Mutations in a nanobody designed against a Chloroflexota helix-turn-helix regulator

The target was a helix-turn-helix transcriptional regulator from a Chloroflexota bacterium, or possibly one domain of it. The site comprised an arginine-rich helix near the N terminus and the loop following it.

Target sequence: MPFPHNLRRQRLAHFLSQAELARQSGLHALTISRLESGRVKPSTRTVRALAQALGTKPGELATPEEVAEADKGSIHY

Starting nanobody (VHH) sequence: EVQLVESGGGLVRAGGSLRLSCAASLRTGDLDILQMGWFRQDPGKEREFVAAILWDDDYMSYPDSVKGRFTISKDNARNAVYLQMNNLKPEDTAVYYCAVAVLDRSSGPEPIYWGQGTQVTVSS

Computed backbone of the complex, before any changes:
Amino acid sequence: MPFPHNLRRQRLAHFLSQAELARQSGLHALTISRLESGRVKPSTRTVRALAQALGTKPGELATPEEVAEADKGSIHY
Amino acid sequence: EVQLVESGGGLVRAGGSLRLSCAASLRTGDLDILQMGWFRQDPGKEREFVAAILWDDDYMSYPDSVKGRFTISKDNARNAVYLQMNNLKPEDTAVYYCAVAVLDRSSGPEPIYWGQGTQVTVSS
Repeated sequence: MPFPHNLRRQRLAHFLSQAELARQSGLHALTISRLESGRVKPSTRTVRALAQALGTKPGELATPEEVAEADKGSIHY
Repeated sequence: EVQLVESGGGLVRAGGSLRLSCAASLRTGDLDILQMGWFRQDPGKEREFVAAILWDDDYMSYPDSVKGRFTISKDNARNAVYLQMNNLKPEDTAVYYCAVAVLDRSSGPEPIYWGQGTQVTVSS
């Protein structure tokens, strides 16, 4: 399932608003909105912060292909 | 604008089962259910997520503490959800709250409504 939809599903399942998820993950609410609409790809750091706030693992939230291109090279080992 | 009616709590011995029910009354036709779910709270502790079901695609979510023991289900016609709780443990003792999130065009963000809670007590 695509990351924008998967993020929205997991946020809704925890009954969090975009603003609440942003606060729990240390992100701006506008960033959550852009991620869920598919306007931007998340960085590796962003995926980790969201996964921690949602009580899940980064790999269960996003695939490597869904992470911003600049960050893909930095996640090797 | 949304009222939740919870039932099904009670006292049960460890290893037993209970089934919780929650029905949502939507006062206006402008509200669509997005998801319903259950939370629980022990005295003096923070509220804990227990189960949720998304209304349109039936996605279900549970924390590890209840996976395999609790099952959420829904009845679209009655705007209701149910929580089947099997193999209950003393640690499951809590007040259980039903929650519903709705799409409301006038409020913007997805407003959430909460039930008044039903007590579940599991004796050892």

Residues were numbered sequentially along each chain, not by an antibody scheme, and all mutations were in the binder. Every structure and outcome reflected a computed view of the interface rather than a laboratory measurement.

1. Y59L replaced a CDR2 tyrosine that lay against target R9 and A13. According to the prediction, it made the binder worse at holding the target than the starting design. No reliable pose emerged, but leucine may have been a poor substitute for a flat ring beside the arginine.

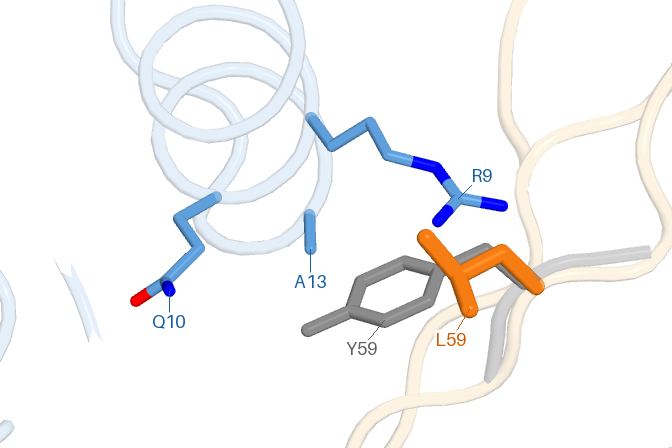
Y59L overlaid on the earlier pose, with the old side chain in gray, the new one in orange, and target R9, Q10 and A13 in blue. Each close-up shows one of several predicted models, with close polar atoms joined by dashes; some don't hold up in repeat predictions, and the text doesn't count them.

2. D32R/S61R changed a CDR1 aspartate with no consistent target contact and a CDR2 serine that only grazed target A13. The predicted outcome was an improvement, and this variant became the running best. R61 lay against target A13 and H14, hydrogen bonding to the A13 backbone and to H14, while binder A52 gained contact with target F15. R32 found no steady partner, so the long reach of R61 was the likelier explanation, although this variant did not separate the two.

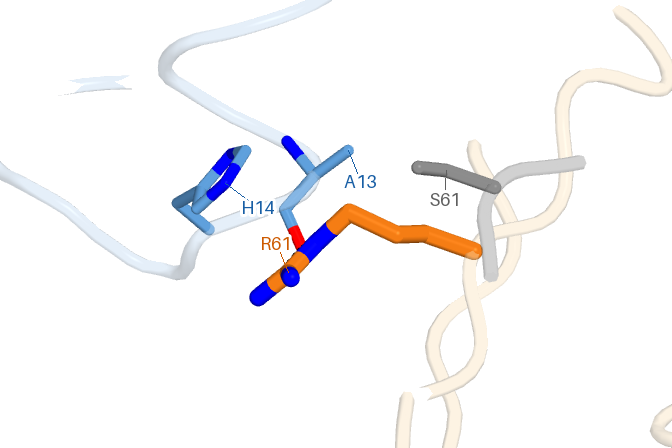
S61R with target A13 and H14.

3. Y59W enlarged the tyrosine, which in the running best touched target R9 and A13 and hydrogen bonded to target Q10. Predicted binding deteriorated sharply, and the binder could not be placed with confidence. Aromatic character alone seemed insufficient, as tryptophan is bulkier and lacks the hydroxyl.

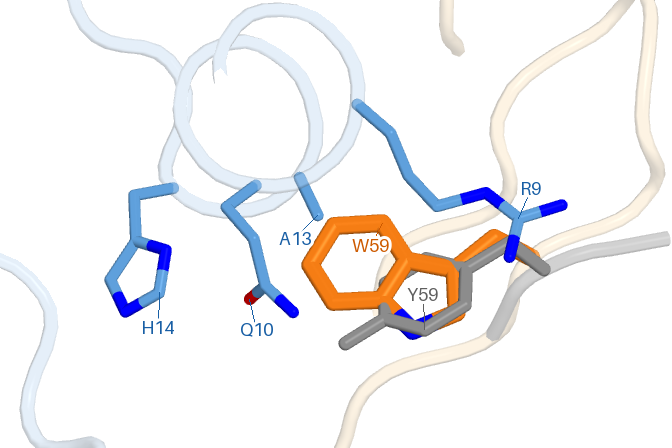
Y59W overlaid on the earlier pose, with target R9, Q10, A13 and H14.

4. R61T/A99F altered the arginine bonded to target A13 and H14, and a CDR3 alanine touching target F15. The pair greatly impaired modelled binding and gave no dependable pose. Threonine may have been too short for those bonds, or phenylalanine too large beside target F15.

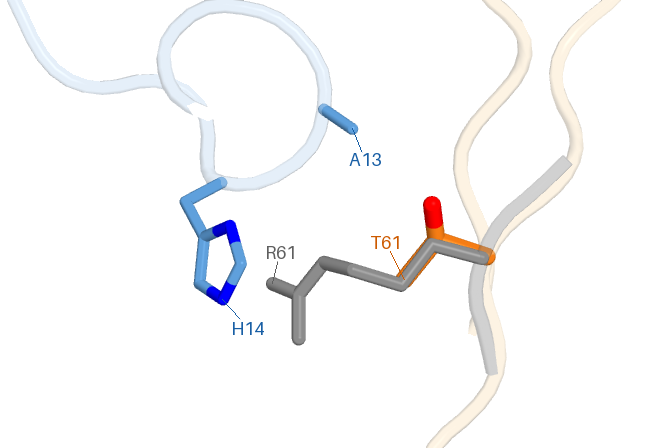
R61T overlaid on the earlier pose, with target A13 and H14.

5. L54F/E110R replaced a CDR2 leucine touching target R9, L12 and A13, and a CDR3 glutamate salt-bridged to target R8 and R11. The binder was predicted to hold the target far less well, and its placement was uncertain. Reversing the charge beside two arginines plausibly caused repulsion, though the larger ring could also have contributed.

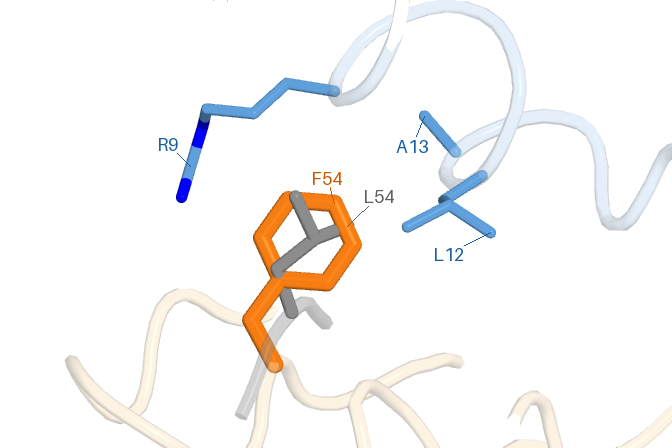
L54F with target R9, L12 and A13.

6. D57G/Y59I changed the CDR2 aspartate salt-bridged to target R9 and the tyrosine contacting target R9, Q10 and A13. The computed outcome was a large loss, with no trustworthy pose. Removing two partners of target R9 may have been responsible, but their shares could not be separated.

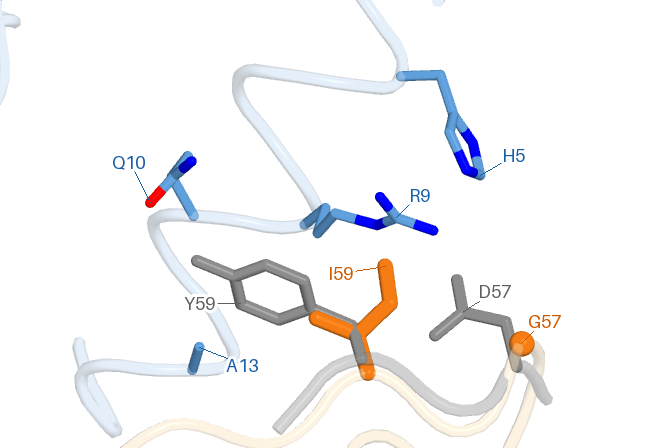
D57G/Y59I overlaid on the earlier pose, with target H5, R9, Q10 and A13.

7. Q35V replaced a CDR1 glutamine that touched target L12 and F15 and hydrogen bonded to the L12 backbone. Predicted binding improved, and the mutation joined the running best. Valine lost the hydrogen bond but kept both packing contacts, suggesting that a compact nonpolar side chain better suited this hydrophobic patch.

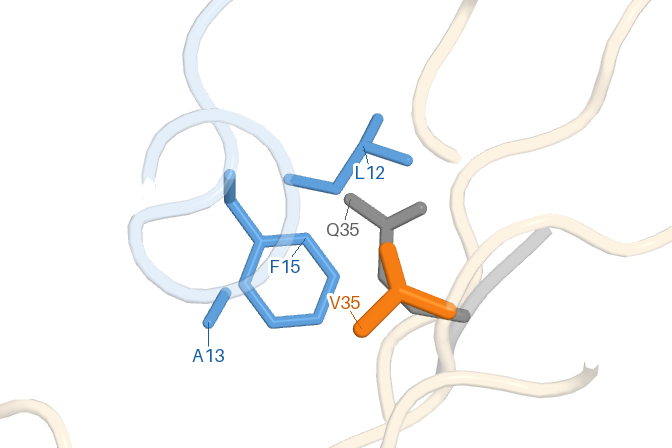
Q35V with target L12, A13 and F15.

8. L54F, now alone, enlarged the leucine resting on target R9 and A13. It severely impaired predicted binding. F54 also reached target L12, and other contacts formed, but binder L34 lost target L12, binder Y59 lost target A13, and R61 lost its backbone hydrogen bond. The ring apparently made room at its neighbours' expense.

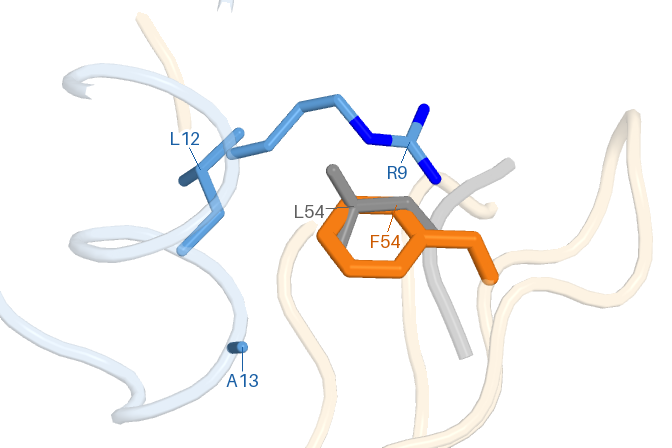
L54F with target R9, L12 and A13.

9. R61S reverted the arginine that hydrogen bonded to target H14 and the A13 backbone. According to the prediction, the binder became much worse at holding the target. Serine again only brushed target A13. Because R32 remained, this variant isolated the importance of R61.

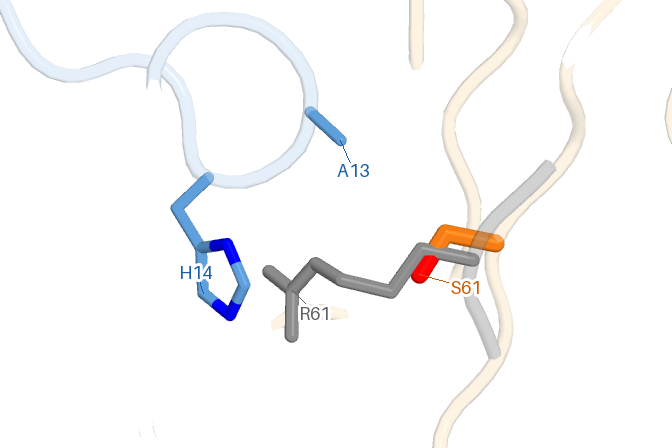
R61S with target A13 and H14.

10. L34Y changed a CDR1 leucine lying against target L12. The outcome for modelled engagement was a large loss. Tyrosine kept that contact, but binder A101 parted from target F15. Added bulk may have disturbed nearby packing, although the contacts hardly explained so large an effect.

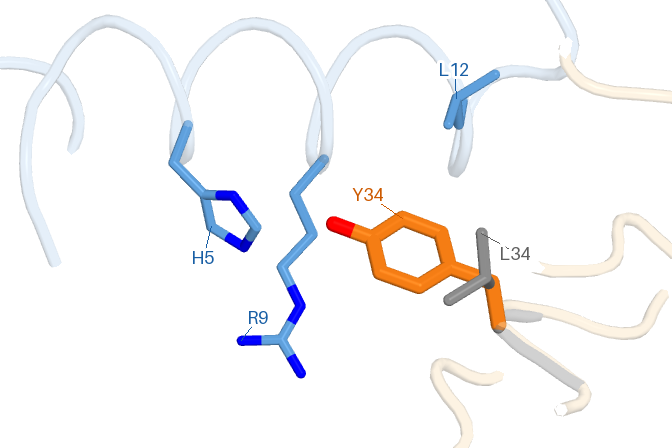
L34Y with target H5, R9 and L12, the earlier binder overlaid on the new pose.

11. V35D/A101L altered the valine on target L12 and F15 and a CDR3 alanine also touching F15. Expected binding deteriorated greatly, and no reliable pose was found. Burying a charge against hydrophobic residues was a plausible cause, but an effect of the leucine could not be excluded.

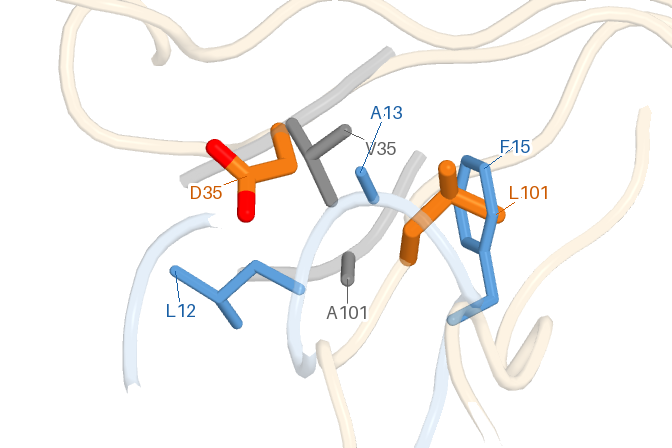
V35D/A101L overlaid on the earlier pose, with target L12, A13 and F15.

12. L54V shortened the leucine that contacted target R9 and A13. It improved predicted binding and was carried into the running best. V54 sat against target L12 and A13, while binder D57 gained packing with target H5, and binder Y59 with target Q10. The smaller branched side chain may have let CDR2 settle more closely on the helix.

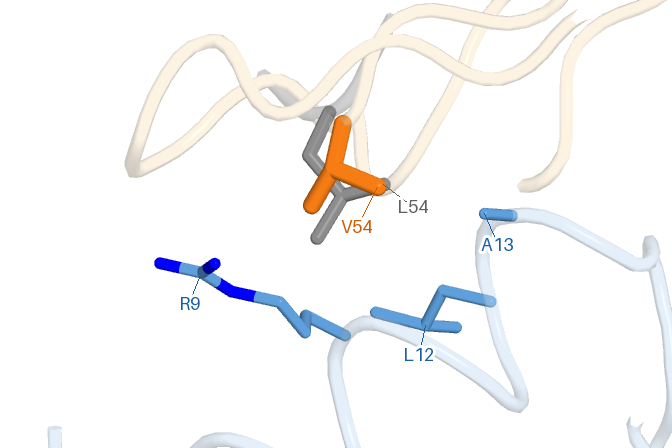
L54V with target R9, L12 and A13.

13. V54A trimmed the valine lying on target L12 and A13. The binder was predicted to be far worse at holding the target. Alanine touched target R9 instead, D57 lost its packing and hydrogen bond with target H5, and binder E110 met target L12 but approached the like-charged target E36. Position 54 thus appeared to need an intermediate size.

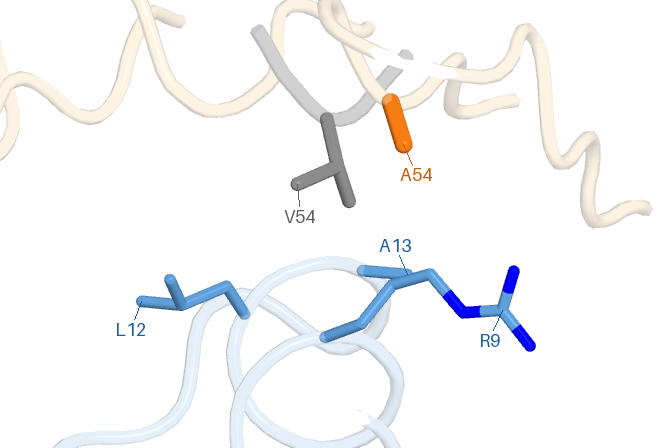
V54A with target R9, L12 and A13.

14. A52R replaced a CDR2 alanine resting on target A13. The computed outcome was a large loss. R52 hydrogen bonded to target H14 and the A13 backbone and touched F15, but the pose shifted. Despite further new contacts, including a salt bridge from binder D56 to target R9, V35 lost target L12 and V54 lost both its partners. The long side chain probably displaced the hydrophobic packing.

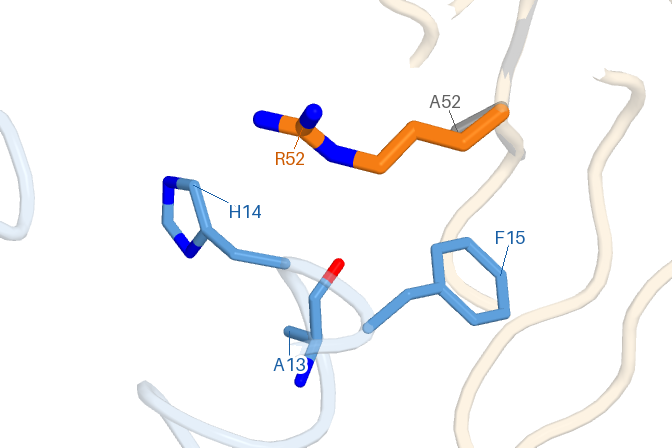
A52R with target A13, H14 and F15, the earlier binder overlaid on the new pose.

15. A101I enlarged the alanine beside target F15. Predicted binding persisted about unchanged, and the mutation was not kept. Isoleucine reached target L16 as well, and E110 bonded to the target Q18 backbone. Such gains were perhaps offset as binder R61, E110 and I112 lost interactions with target H14, R8 and F15, respectively.

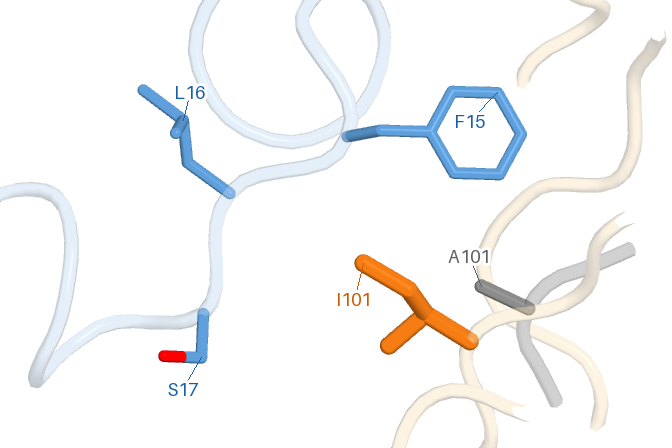
A101I with target F15, L16 and S17.

16. I112K replaced a CDR3 isoleucine that lay against target F15. It did not appreciably move modelled binding, and the running best stood. Lysine hydrogen bonded to the target F15 backbone and formed a salt bridge with target E20. These bonds may have balanced the losses, which included A101 packing with target F15 and the Y59 hydrogen bond to target Q10.

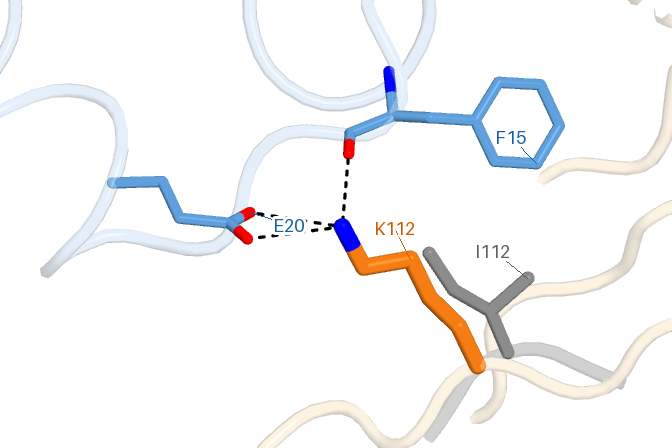
I112K with target F15 and E20.

The overall best was variant 12, carrying D32R/Q35V/L54V/S61R. Its predicted binding was far better than that of the starting design, and its interface was modelled with confidence.

Final sequence: EVQLVESGGGLVRAGGSLRLSCAASLRTGDLRILVMGWFRQDPGKEREFVAAIVWDDDYMRYPDSVKGRFTISKDNARNAVYLQMNNLKPEDTAVYYCAVAVLDRSSGPEPIYWGQGTQVTVSS

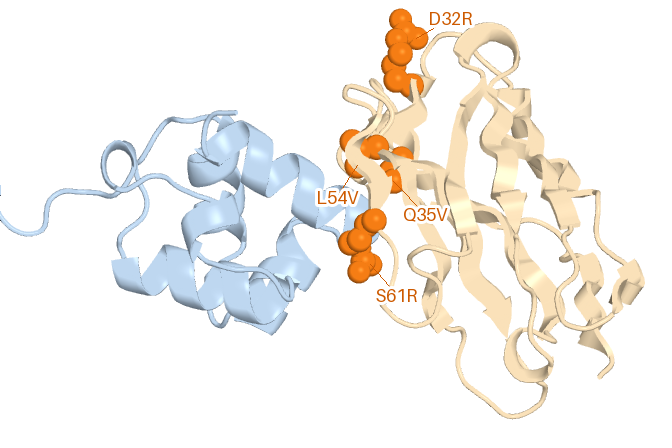
The final complex, with the target in pale blue, the binder in pale orange and the side chains that differ from the start as orange spheres.

The predictions favored compact nonpolar side chains over target L12, A13 and F15, supplied by binder L34, V35, A52 and V54, with F39, A99, A101 and I112 also surrounding the target phenylalanine. Around this patch they favored R61 for hydrogen bonds to target A13 and H14, and Y59 against target R9 and Q10. Acidic D57 and E110 complemented the target arginines, although neither was mutated alone.

The predictions disfavored added bulk at binder positions 34, 52, 54 and 59, leucine at 59, and trimming to alanine at 54 or serine at 61. They tolerated isoleucine at 101 and lysine at 112 without gain. Overall, they favored a close fit that preserved the hydrophobic patch over extra contacts that disturbed it.